User: A KaiB domain-containing protein from Burkholderiales presents a mixed surface: arginines and acidic residues crowd around small apolar patches of valine, leucine and alanine. An antibody Fv has to pair those charges and still cover the greasy spots. Here are the sequences.

Target: MTDDPRVPDFVDLRLYVTGATPASARAVVNARRFCETHLAGRYRLEVLDIGEHVEQATIDQIVAAPTLIRLAPLPQRRFIGDLSDAERLRRGLDPMPALQGLPAAGVPQ
Starting antibody, heavy then light: VH: EVQLVESGPSLVKPSQTLSLTCSVTGDSITRSFWNWIRKFPGNKLEFMGYILSKRIIFYKPSLKSRISITRDTSKNQYFLQLNSVTAEDTATYYCARDPLGGGSSSLGFDYWGQGTSVTVSS VL: DIQMTQTTSSLSASLGDGITISCRASQDVNKMLNWYQQKPDGTVKLLIYYSSRLHSGVPSRFSGSGSGTDYSLTISNLEQEDIATYFCQQMNSPPSTFGGGTKLEIK

A model of the two together, with the target as the first chain:
Amino acid sequence: MTDDPRVPDFVDLRLYVTGATPASARAVVNARRFCETHLAGRYRLEVLDIGEHVEQATIDQIVAAPTLIRLAPLPQRRFIGDLSDAERLRRGLDPMPALQGLPAAGVPQ
Amino acid sequence: EVQLVESGPSLVKPSQTLSLTCSVTGDSITRSFWNWIRKFPGNKLEFMGYILSKRIIFYKPSLKSRISITRDTSKNQYFLQLNSVTAEDTATYYCARDPLGGGSSSLGFDYWGQGTSVTVSS
Amino acid sequence: DIQMTQTTSSLSASLGDGITISCRASQDVNKMLNWYQQKPDGTVKLLIYYSSRLHSGVPSRFSGSGSGTDYSLTISNLEQEDIATYFCQQMNSPPSTFGGGTKLEIK
Repeated sequence: MTDDPRVPDFVDLRLYVTGATPASARAVVNARRFCETHLAGRYRLEVLDIGEHVEQATIDQIVAAPTLIRLAPLPQRRFIGDLSDAERLRRGLDPMPALQGLPAAGVPQ
Repeated sequence: EVQLVESGPSLVKPSQTLSLTCSVTGDSITRSFWNWIRKFPGNKLEFMGYILSKRIIFYKPSLKSRISITRDTSKNQYFLQLNSVTAEDTATYYCARDPLGGGSSSLGFDYWGQGTSVTVSS
Repeated sequence: DIQMTQTTSSLSASLGDGITISCRASQDVNKMLNWYQQKPDGTVKLLIYYSSRLHSGVPSRFSGSGSGTDYSLTISNLEQEDIATYFCQQMNSPPSTFGGGTKLEIK
């Protein structure tokens, strides 16, 4: 259900936000833009109020808001803040996580 | 199929509070962003605000001192209150869904209500 | 707030023609730009999102393009049902804002 079985490198994301803060509003915009720019057709994004989803936030080990978590593919990755650095998001959320730690690995995507 | 229907008074006197309801069927208001938009005479559209949850609510800054958006998840409805109205608040008011995207879903306001016309006049 | 400008407020065209409606933002909106159609009966529909992506169920004669501050909606092969007012909307910088609309009439 959380994974599209026919889309390779499907990315499952949750964005935890709190309150009606400017940082939360920016994080929502930045996450949505990132997903449409880099993950079009192969992502699922949920946006959750951390205060209404305390149990799930505890399971996801969320300690701050806004925080974006990649639930799939494994390993999980977390990004705290308004998500304004799109290149950092791309490196951490790209469906090729095994290559992200390799020096000078310029693999086209 | 998702449907949104606005309801409320068509005439409100100046200085009173405008109160509108959006009734949603075909989707749960506990997911997605639920928006209020108005169209002035002259066809200018204004985004007013949205609600995602009890505490995650965004208001257009110019309206922040007068606007309140709330929801009742048991009725699958969300509400607009606009205080201290003047003739300049005369408009057609729309509710609309923003589904966040993903998979085959779009971004933007993909379902709108029919709109409800509100006149502010003495 | 980002100002969205549609310099053409109304257009008149013949069935079968193509038209282009322009939308200009006061600053870069990073393709977070949508197009809506409002029919004379008041019904509003999403046509295009993220500058160029066609919303499900929208005829392929509608297309969008642009980046930065300049965006366009193109309607080819105009049909009677295309009589409507067309609005652009940016969703890059809160609060979201709309263009002033372009009313299309068909002779």

Expert: Residues are numbered sequentially along each chain. The structures and the changes in binding are all computed estimates, and no experiment has tested them. The starting antibody is the first parent, and a mutant replaces it only if predicted to be better.

User: Say we engineer I57M into heavy CDR-H2. I57 only grazes the target's A20. Gain, loss, or no real change in binding?

Expert: No real change is predicted, so the parent stays. M57 also just grazes A20, while light M32 newly packs against the target's R32. Swapping one apolar side chain for another at the rim probably offers little to win or lose.

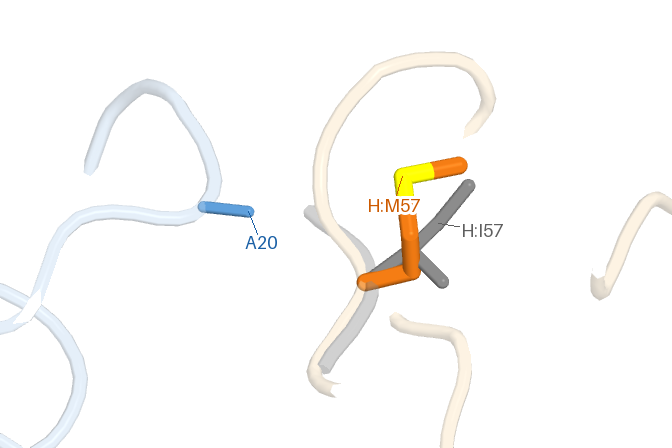
Heavy I57M beside the target's A20, with the old side chain in gray, the new one in orange and the target in blue. Each close-up shows one of several predicted models, with close polar atoms joined by dashes; the description keeps to bonds found in a majority of the models.

User: If we swap in heavy Y50F, does the antibody hold onto the target any differently? Y50, also in CDR-H2, has only a marginal contact with A25.

Expert: Not really; the predicted binding is about the same, and the parent stays. F50 has no lasting contact of its own. Nearby, heavy S53 gains packing on E52 and I56 on T18 and G19, while L52 loses V47. The substitution removes only a hydroxyl, which had no bond to the target to give up.

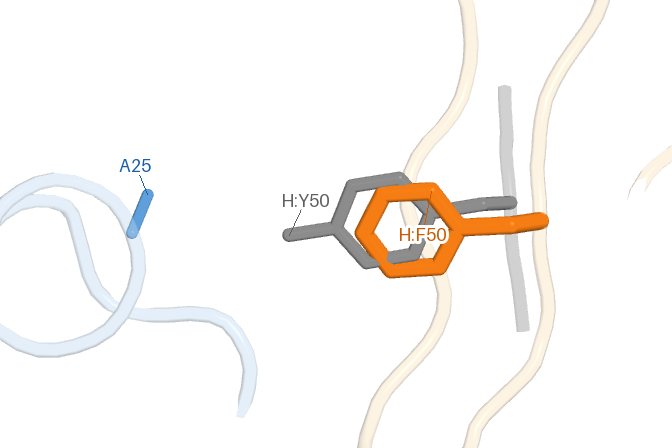
Heavy Y50F near the target's A25.

User: Now the light chain. N30 in CDR-L1 lies against the target's R33. How does the N30K mutant bind compared with the parent?

Expert: It is predicted to bind better, and it becomes the new parent. K30 still packs against R33, but it also brings a second positive charge close to that arginine. Like charges should repel, so the listed contacts don't explain the gain.

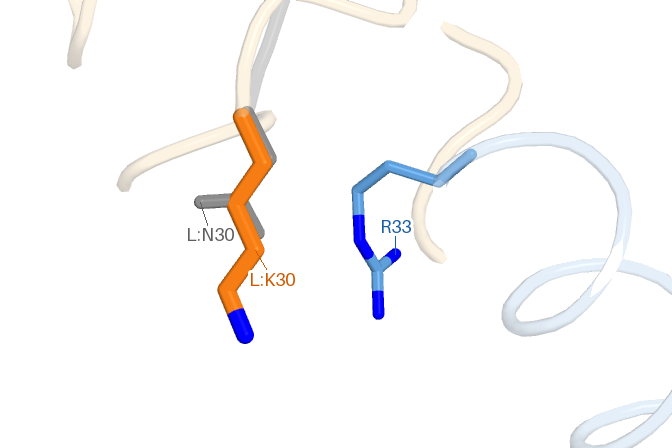
Light N30K against the target's R33.

User: Back to heavy CDR-H2, where R55 forms a salt bridge with the target's D49 and packs on G51. With R55S, is it gain, loss, or no real change?

Expert: A loss is predicted, so R55 stays. S55 keeps a hydrogen bond to D49 but not the salt bridge. F33 gains V47, I56 gains T18 and L100 gains L45, while the backbone bond from G102 to Y43 disappears. A short, neutral serine likely can't replace arginine's charge and reach beside an acid.

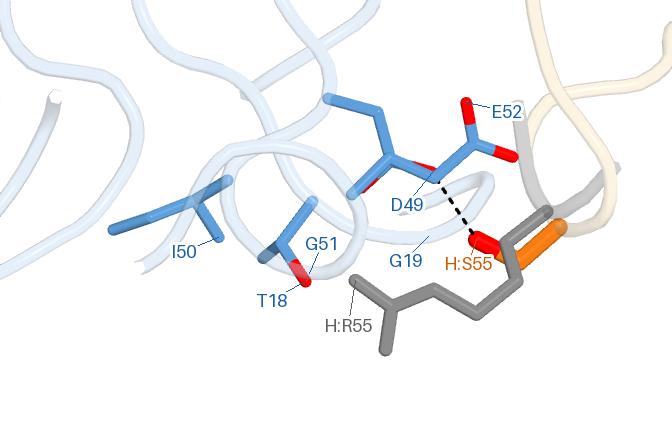
Heavy R55S among the target's T18, G19, D49, I50, G51 and E52.

User: Next door, heavy K54 makes a hydrogen bond to the target's E52 through its backbone. Does K54E change the hold?

Expert: Not noticeably, according to the predictions, and the parent stays. E54 loses that bond and sets a negative charge near E52. Both changes look unfavorable, so the contacts don't account for the neutral result.

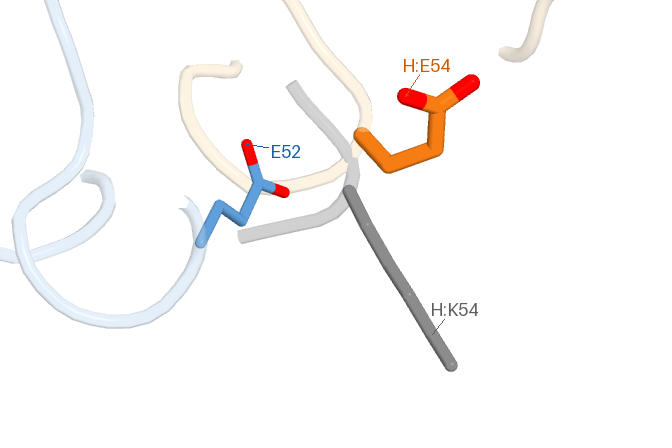
Heavy K54E near the target's E52.

User: Consider three heavy-chain substitutions together: F33A, D98Y and L100V. F33 packs on V28, D98 forms a salt bridge with R32, and L100 packs on R32 and V47. How does this mutant compare?

Expert: It is predicted to bind far more weakly, so none of the three is kept. The model no longer places these residues reliably against the target, so there are no new contacts to read. Removing an aromatic ring, a negative charge and some apolar bulk at once may undo the central contacts, but the result can't be pinned on any one of them.

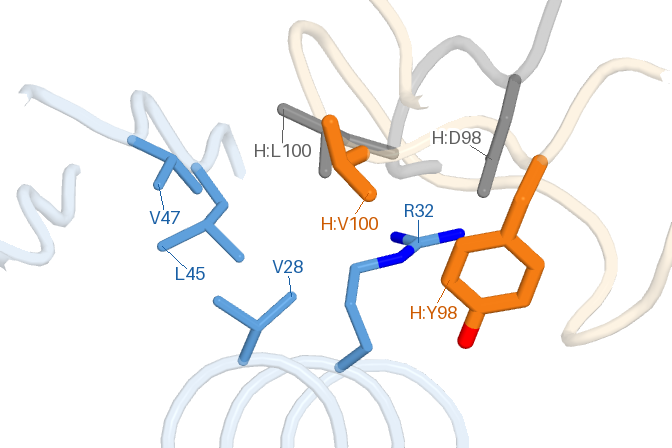
Heavy L100V and D98Y near the target's V28, R32, L45 and V47.

User: Say we put G102L into heavy CDR-H3. G102 offers only a backbone hydrogen bond to the target's Y43. Gain, loss, or no real change?

Expert: A gain is predicted, and L102 joins K30 in the new parent. The bond to Y43 goes, as does one from the backbone of G103, but L102 packs on R44. In CDR-H2, S53 moves its hydrogen bond from D49 to E52, and R55 now packs on E52 and bonds to it through its backbone. Leucine probably helps by covering surface that glycine, with no side chain, leaves bare.

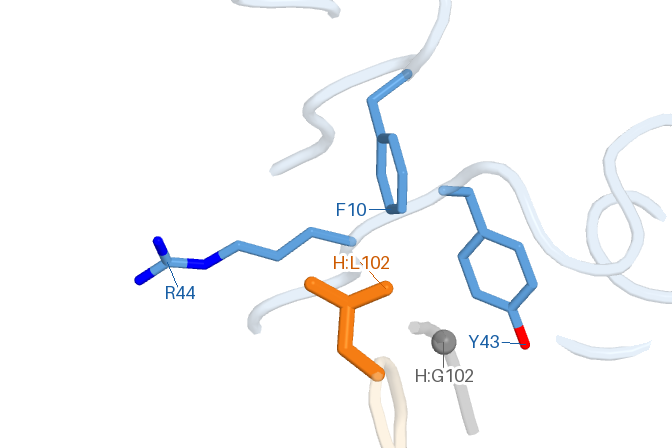
Heavy G102L near the target's F10, Y43 and R44.

User: If we swap in heavy D98N, replacing the partner in the salt bridge with R32, does the antibody hold on any differently?

Expert: It holds about as well in the predictions, and the parent keeps D98. N98 makes a hydrogen bond to R32, F33 now packs on that arginine, and the backbone of P99 bonds to it, though L100 no longer touches it. A polar side chain that still bonds to R32 may be enough here, even without the charge.

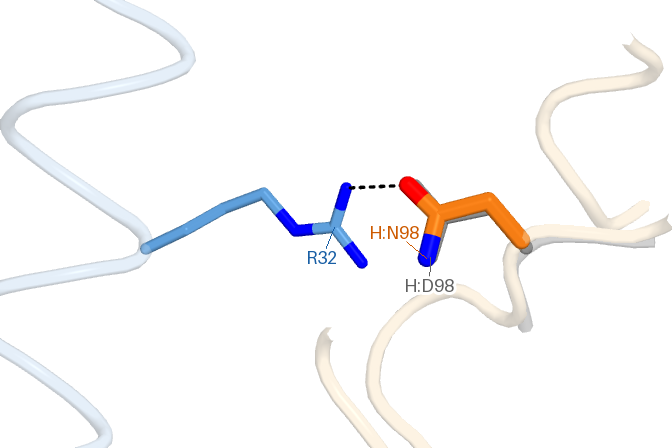
Heavy D98N facing the target's R32.

User: In this parent, heavy R55 packs on D49 and E52, pairs with D49 and bonds to E52 through its backbone. Describe how R55H binds by comparison.

Expert: More weakly, by prediction, so R55 remains. H55 is left with a backbone-to-backbone hydrogen bond to A20. S53 turns back from E52 to D49, I56 trades L48 for T18, and L100 loses L45. Histidine is shorter and mostly uncharged at neutral pH, so it is likely a poorer partner for two acids.

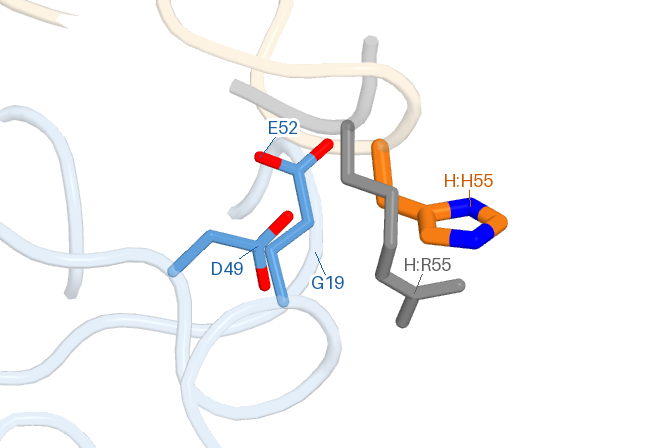
Heavy R55H near the target's G19, D49 and E52.

User: Heavy L102 now packs on the target's R44. With L102Q, is it gain, loss, or no real change?

Expert: A predicted loss, and L102 stays. Q102 finds no lasting contact. Leucine's apolar bulk seems to matter here, and a polar side chain of similar length doesn't replace it.

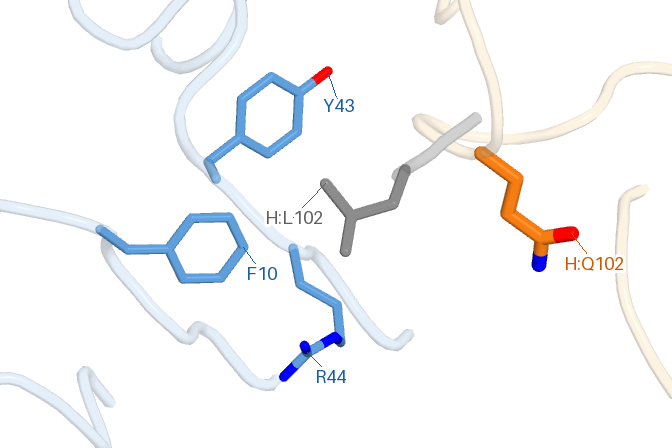
Heavy L102Q near the target's F10, Y43 and R44.

User: Next, a triple mutant: heavy F58Y, heavy G101S and light P95V. F58 packs on A25, G101 only brushes L45, and P95 touches nothing lasting. Does the hold change?

Expert: Yes, it is predicted to improve, and all three substitutions enter the new parent. Y58 packs on both A20 and A25, and S101 packs on Y43 and R44, while V95 still has no contact. Heavy I56 also reaches G19, and light P94 reaches A25. The wider contact may explain the gain, but the three arrive together, so none earns the credit alone.

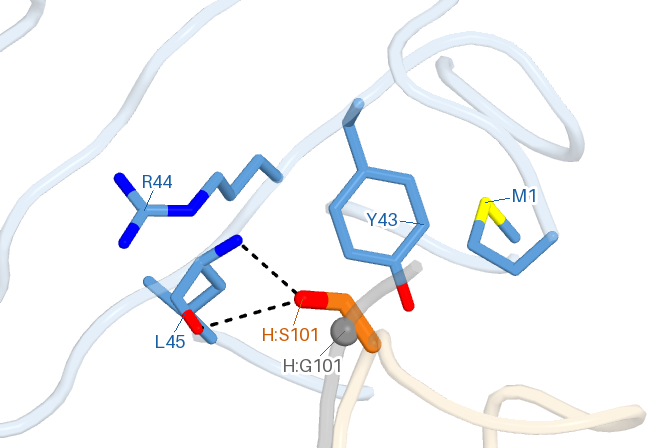
Heavy G101S near the target's M1, Y43, R44 and L45.

User: Heavy S101 can be tested by itself, then. It packs on Y43 and R44. How does S101V compare with the parent?

Expert: It is predicted to bind just about as well, so the parent is unchanged. V101 merely skims L45 and E46, and L100 loses its packing on L45. The contacts would suggest a cost that the prediction doesn't show, so those made by S101 are probably not critical.

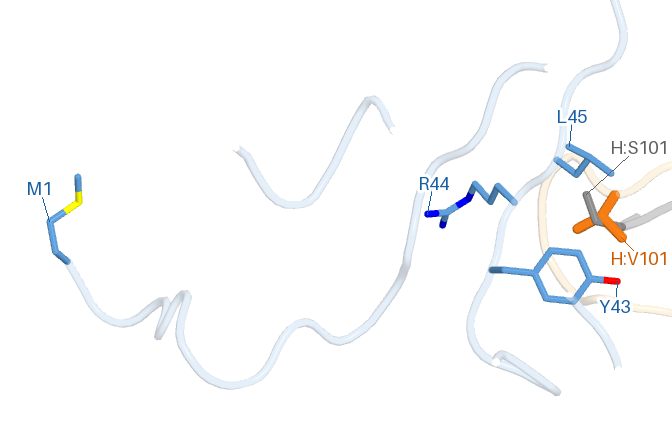
Heavy S101V near the target's M1, Y43, R44 and L45.

User: Say we combine heavy L52T, L100M and S106Q. L52 packs on V47; L100 packs on R32, L45 and V47; S106 bonds to R32 through its backbone and to E36. Gain, loss, or no real change?

Expert: No real change is predicted, and the parent stays. T52 loses its contact, M100 keeps R32 and L45 but not V47, and Q106 has only faint contact with R32 and E36. Heavy F33 moves onto V47, which may make up for part of the lost apolar packing.

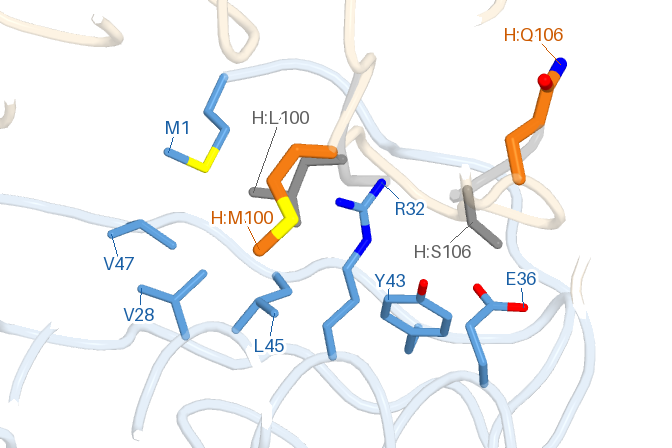
Heavy L100M and S106Q among the target's M1, V28, R32, E36, Y43, L45 and V47.

User: Heavy G103 has no lasting contact with the target. Does G103F give the antibody a better or worse hold?

Expert: Neither, as far as the predictions show, and the parent stays. F103 comes only marginally near D4. An apolar ring has little to gain from an acidic neighbor.

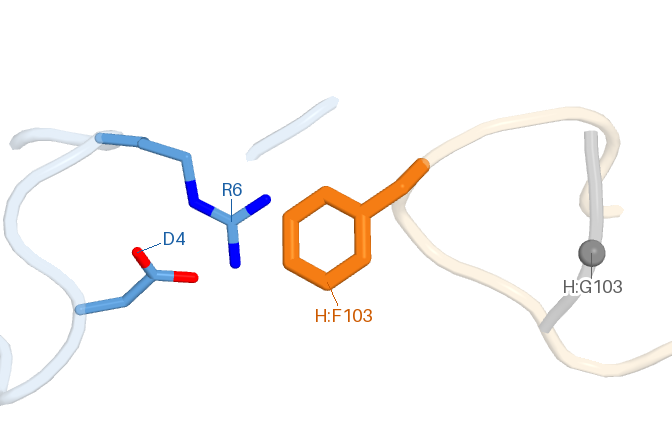
Heavy G103F near the target's D4 and R6, with the old antibody laid onto the new pose.

User: What of heavy S106G, which removes the side chain that bonds to E36? S106 also bonds to R32 through its backbone.

Expert: The mutant is predicted to bind about as the parent does, and the parent stays. G106 keeps the backbone bond to R32 and loses the one to E36. That side-chain bond therefore seems dispensable.

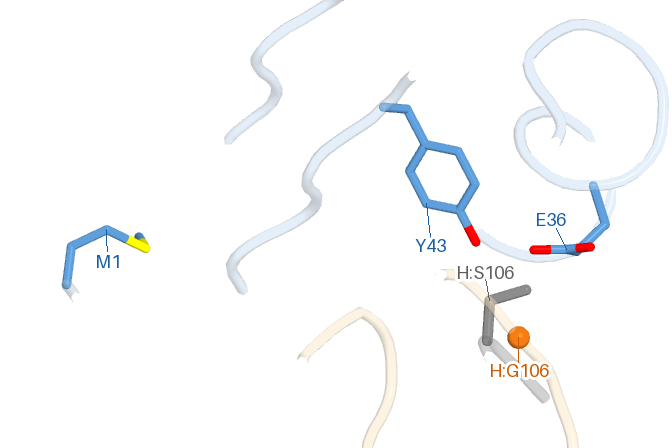
Heavy S106G near the target's M1, E36 and Y43.

User: Now three heavy CDR-H2 substitutions at once: S53N, R55Y and I56S. S53 bonds to E52. R55 packs on D49, G51 and E52 and bonds to E52 through its backbone. I56 packs on V17, G19, L48 and D49. Gain, loss, or no real change?

Expert: A loss is predicted, so all three are left out. N53 packs on D49 and E52, Y55 is left with glancing contacts, and S56 swaps its packing for hydrogen bonds to D49 and the backbone of G19. R71 gains a salt bridge with E52 and L107 packs on R32, but L52 loses V47, Y58 loses A20 and S106 loses its bond to E36. Less charge pairing and apolar cover could both contribute, and this mutant can't separate them.

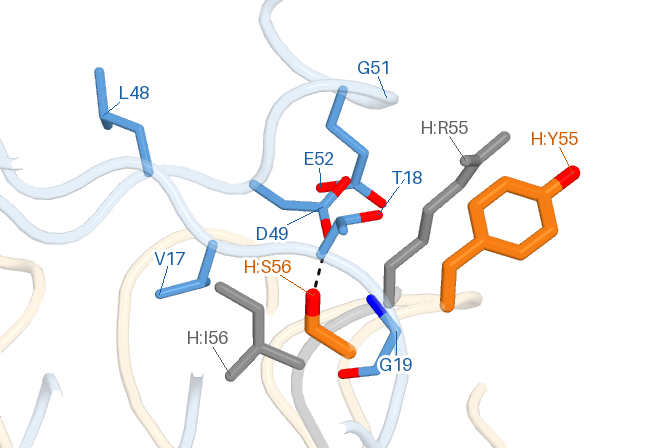
Heavy I56S and R55Y among the target's V17, T18, G19, L48, D49, G51 and E52.

User: If we swap in heavy R55G and L100M with light Y50K, does the hold change? R55 and L100 have the contacts already described; light Y50 packs on E36 and T37 and bonds to T37.

Expert: Yes, it is predicted to weaken, and the parent stays. G55 has only backbone bonds, to G19 and D49. M100 keeps just V47, and K50 still touches E36 and bonds to T37. S53 shifts from E52 to D49, I56 trades L48 for T18, L107 gains E36 and Y58 loses A20. Losing the arginine side chain is a likely contributor, but the three changes aren't separated.

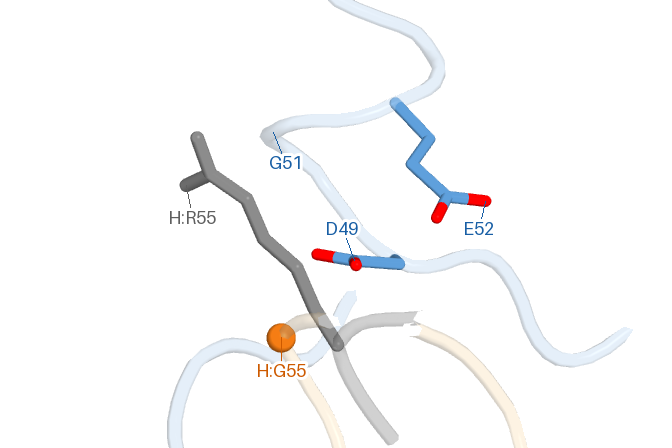
Heavy R55G near the target's D49, G51 and E52.

User: Which design comes out best overall?

Expert: The current parent, which carries light N30K and P95V with heavy G102L, F58Y and G101S. It is predicted to bind far better than the starting antibody.

Final antibody, heavy then light: VH: EVQLVESGPSLVKPSQTLSLTCSVTGDSITRSFWNWIRKFPGNKLEFMGYILSKRIIYYKPSLKSRISITRDTSKNQYFLQLNSVTAEDTATYYCARDPLSLGSSSLGFDYWGQGTSVTVSS VL: DIQMTQTTSSLSASLGDGITISCRASQDVKKMLNWYQQKPDGTVKLLIYYSSRLHSGVPSRFSGSGSGTDYSLTISNLEQEDIATYFCQQMNSPVSTFGGGTKLEIK

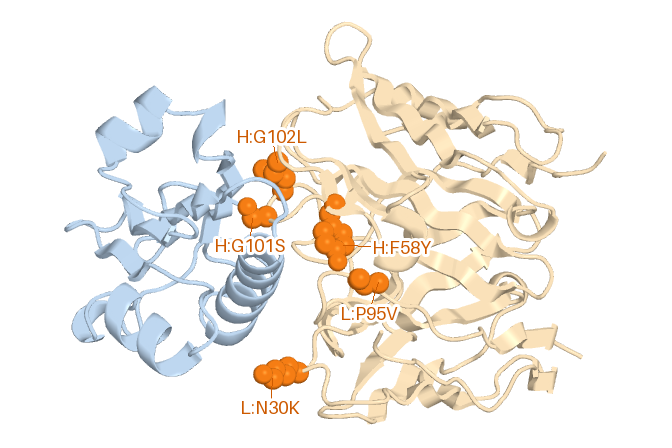
The whole final complex, with the target in pale blue, the antibody in pale orange and the side chains that differ from the start as orange spheres.

User: So what does this target want from a binder?

Expert: The predictions most clearly favor arginine at heavy 55, beside the target's D49 and E52. Serine and histidine each weaken binding alone, and tyrosine and glycine appear in mutants that weaken it too. Keep a long, positive side chain there.

Heavy 102 favors apolar bulk against R44: leucine beats both glycine and glutamine. Light 30 favors lysine over asparagine, for reasons the contacts leave open.

Around V28, V47 and L48, heavy F33, L100 and I56 supply apolar cover. Stripping it carries risk, though these positions were changed only in combination, and L100M is tolerated in one set. Tyrosine at heavy 58 fits against A20 and A25, but its own share of the gain is unknown.

Opposite R32, heavy 98 accepts aspartate or asparagine; tyrosine appears only in the mutant that fares far worse. Heavy 57, 101, 103 and 106 tolerate the single changes tried, so they look like poor places to seek large gains. Above all, avoid trading away the arginine by the acids or the leucine by R44.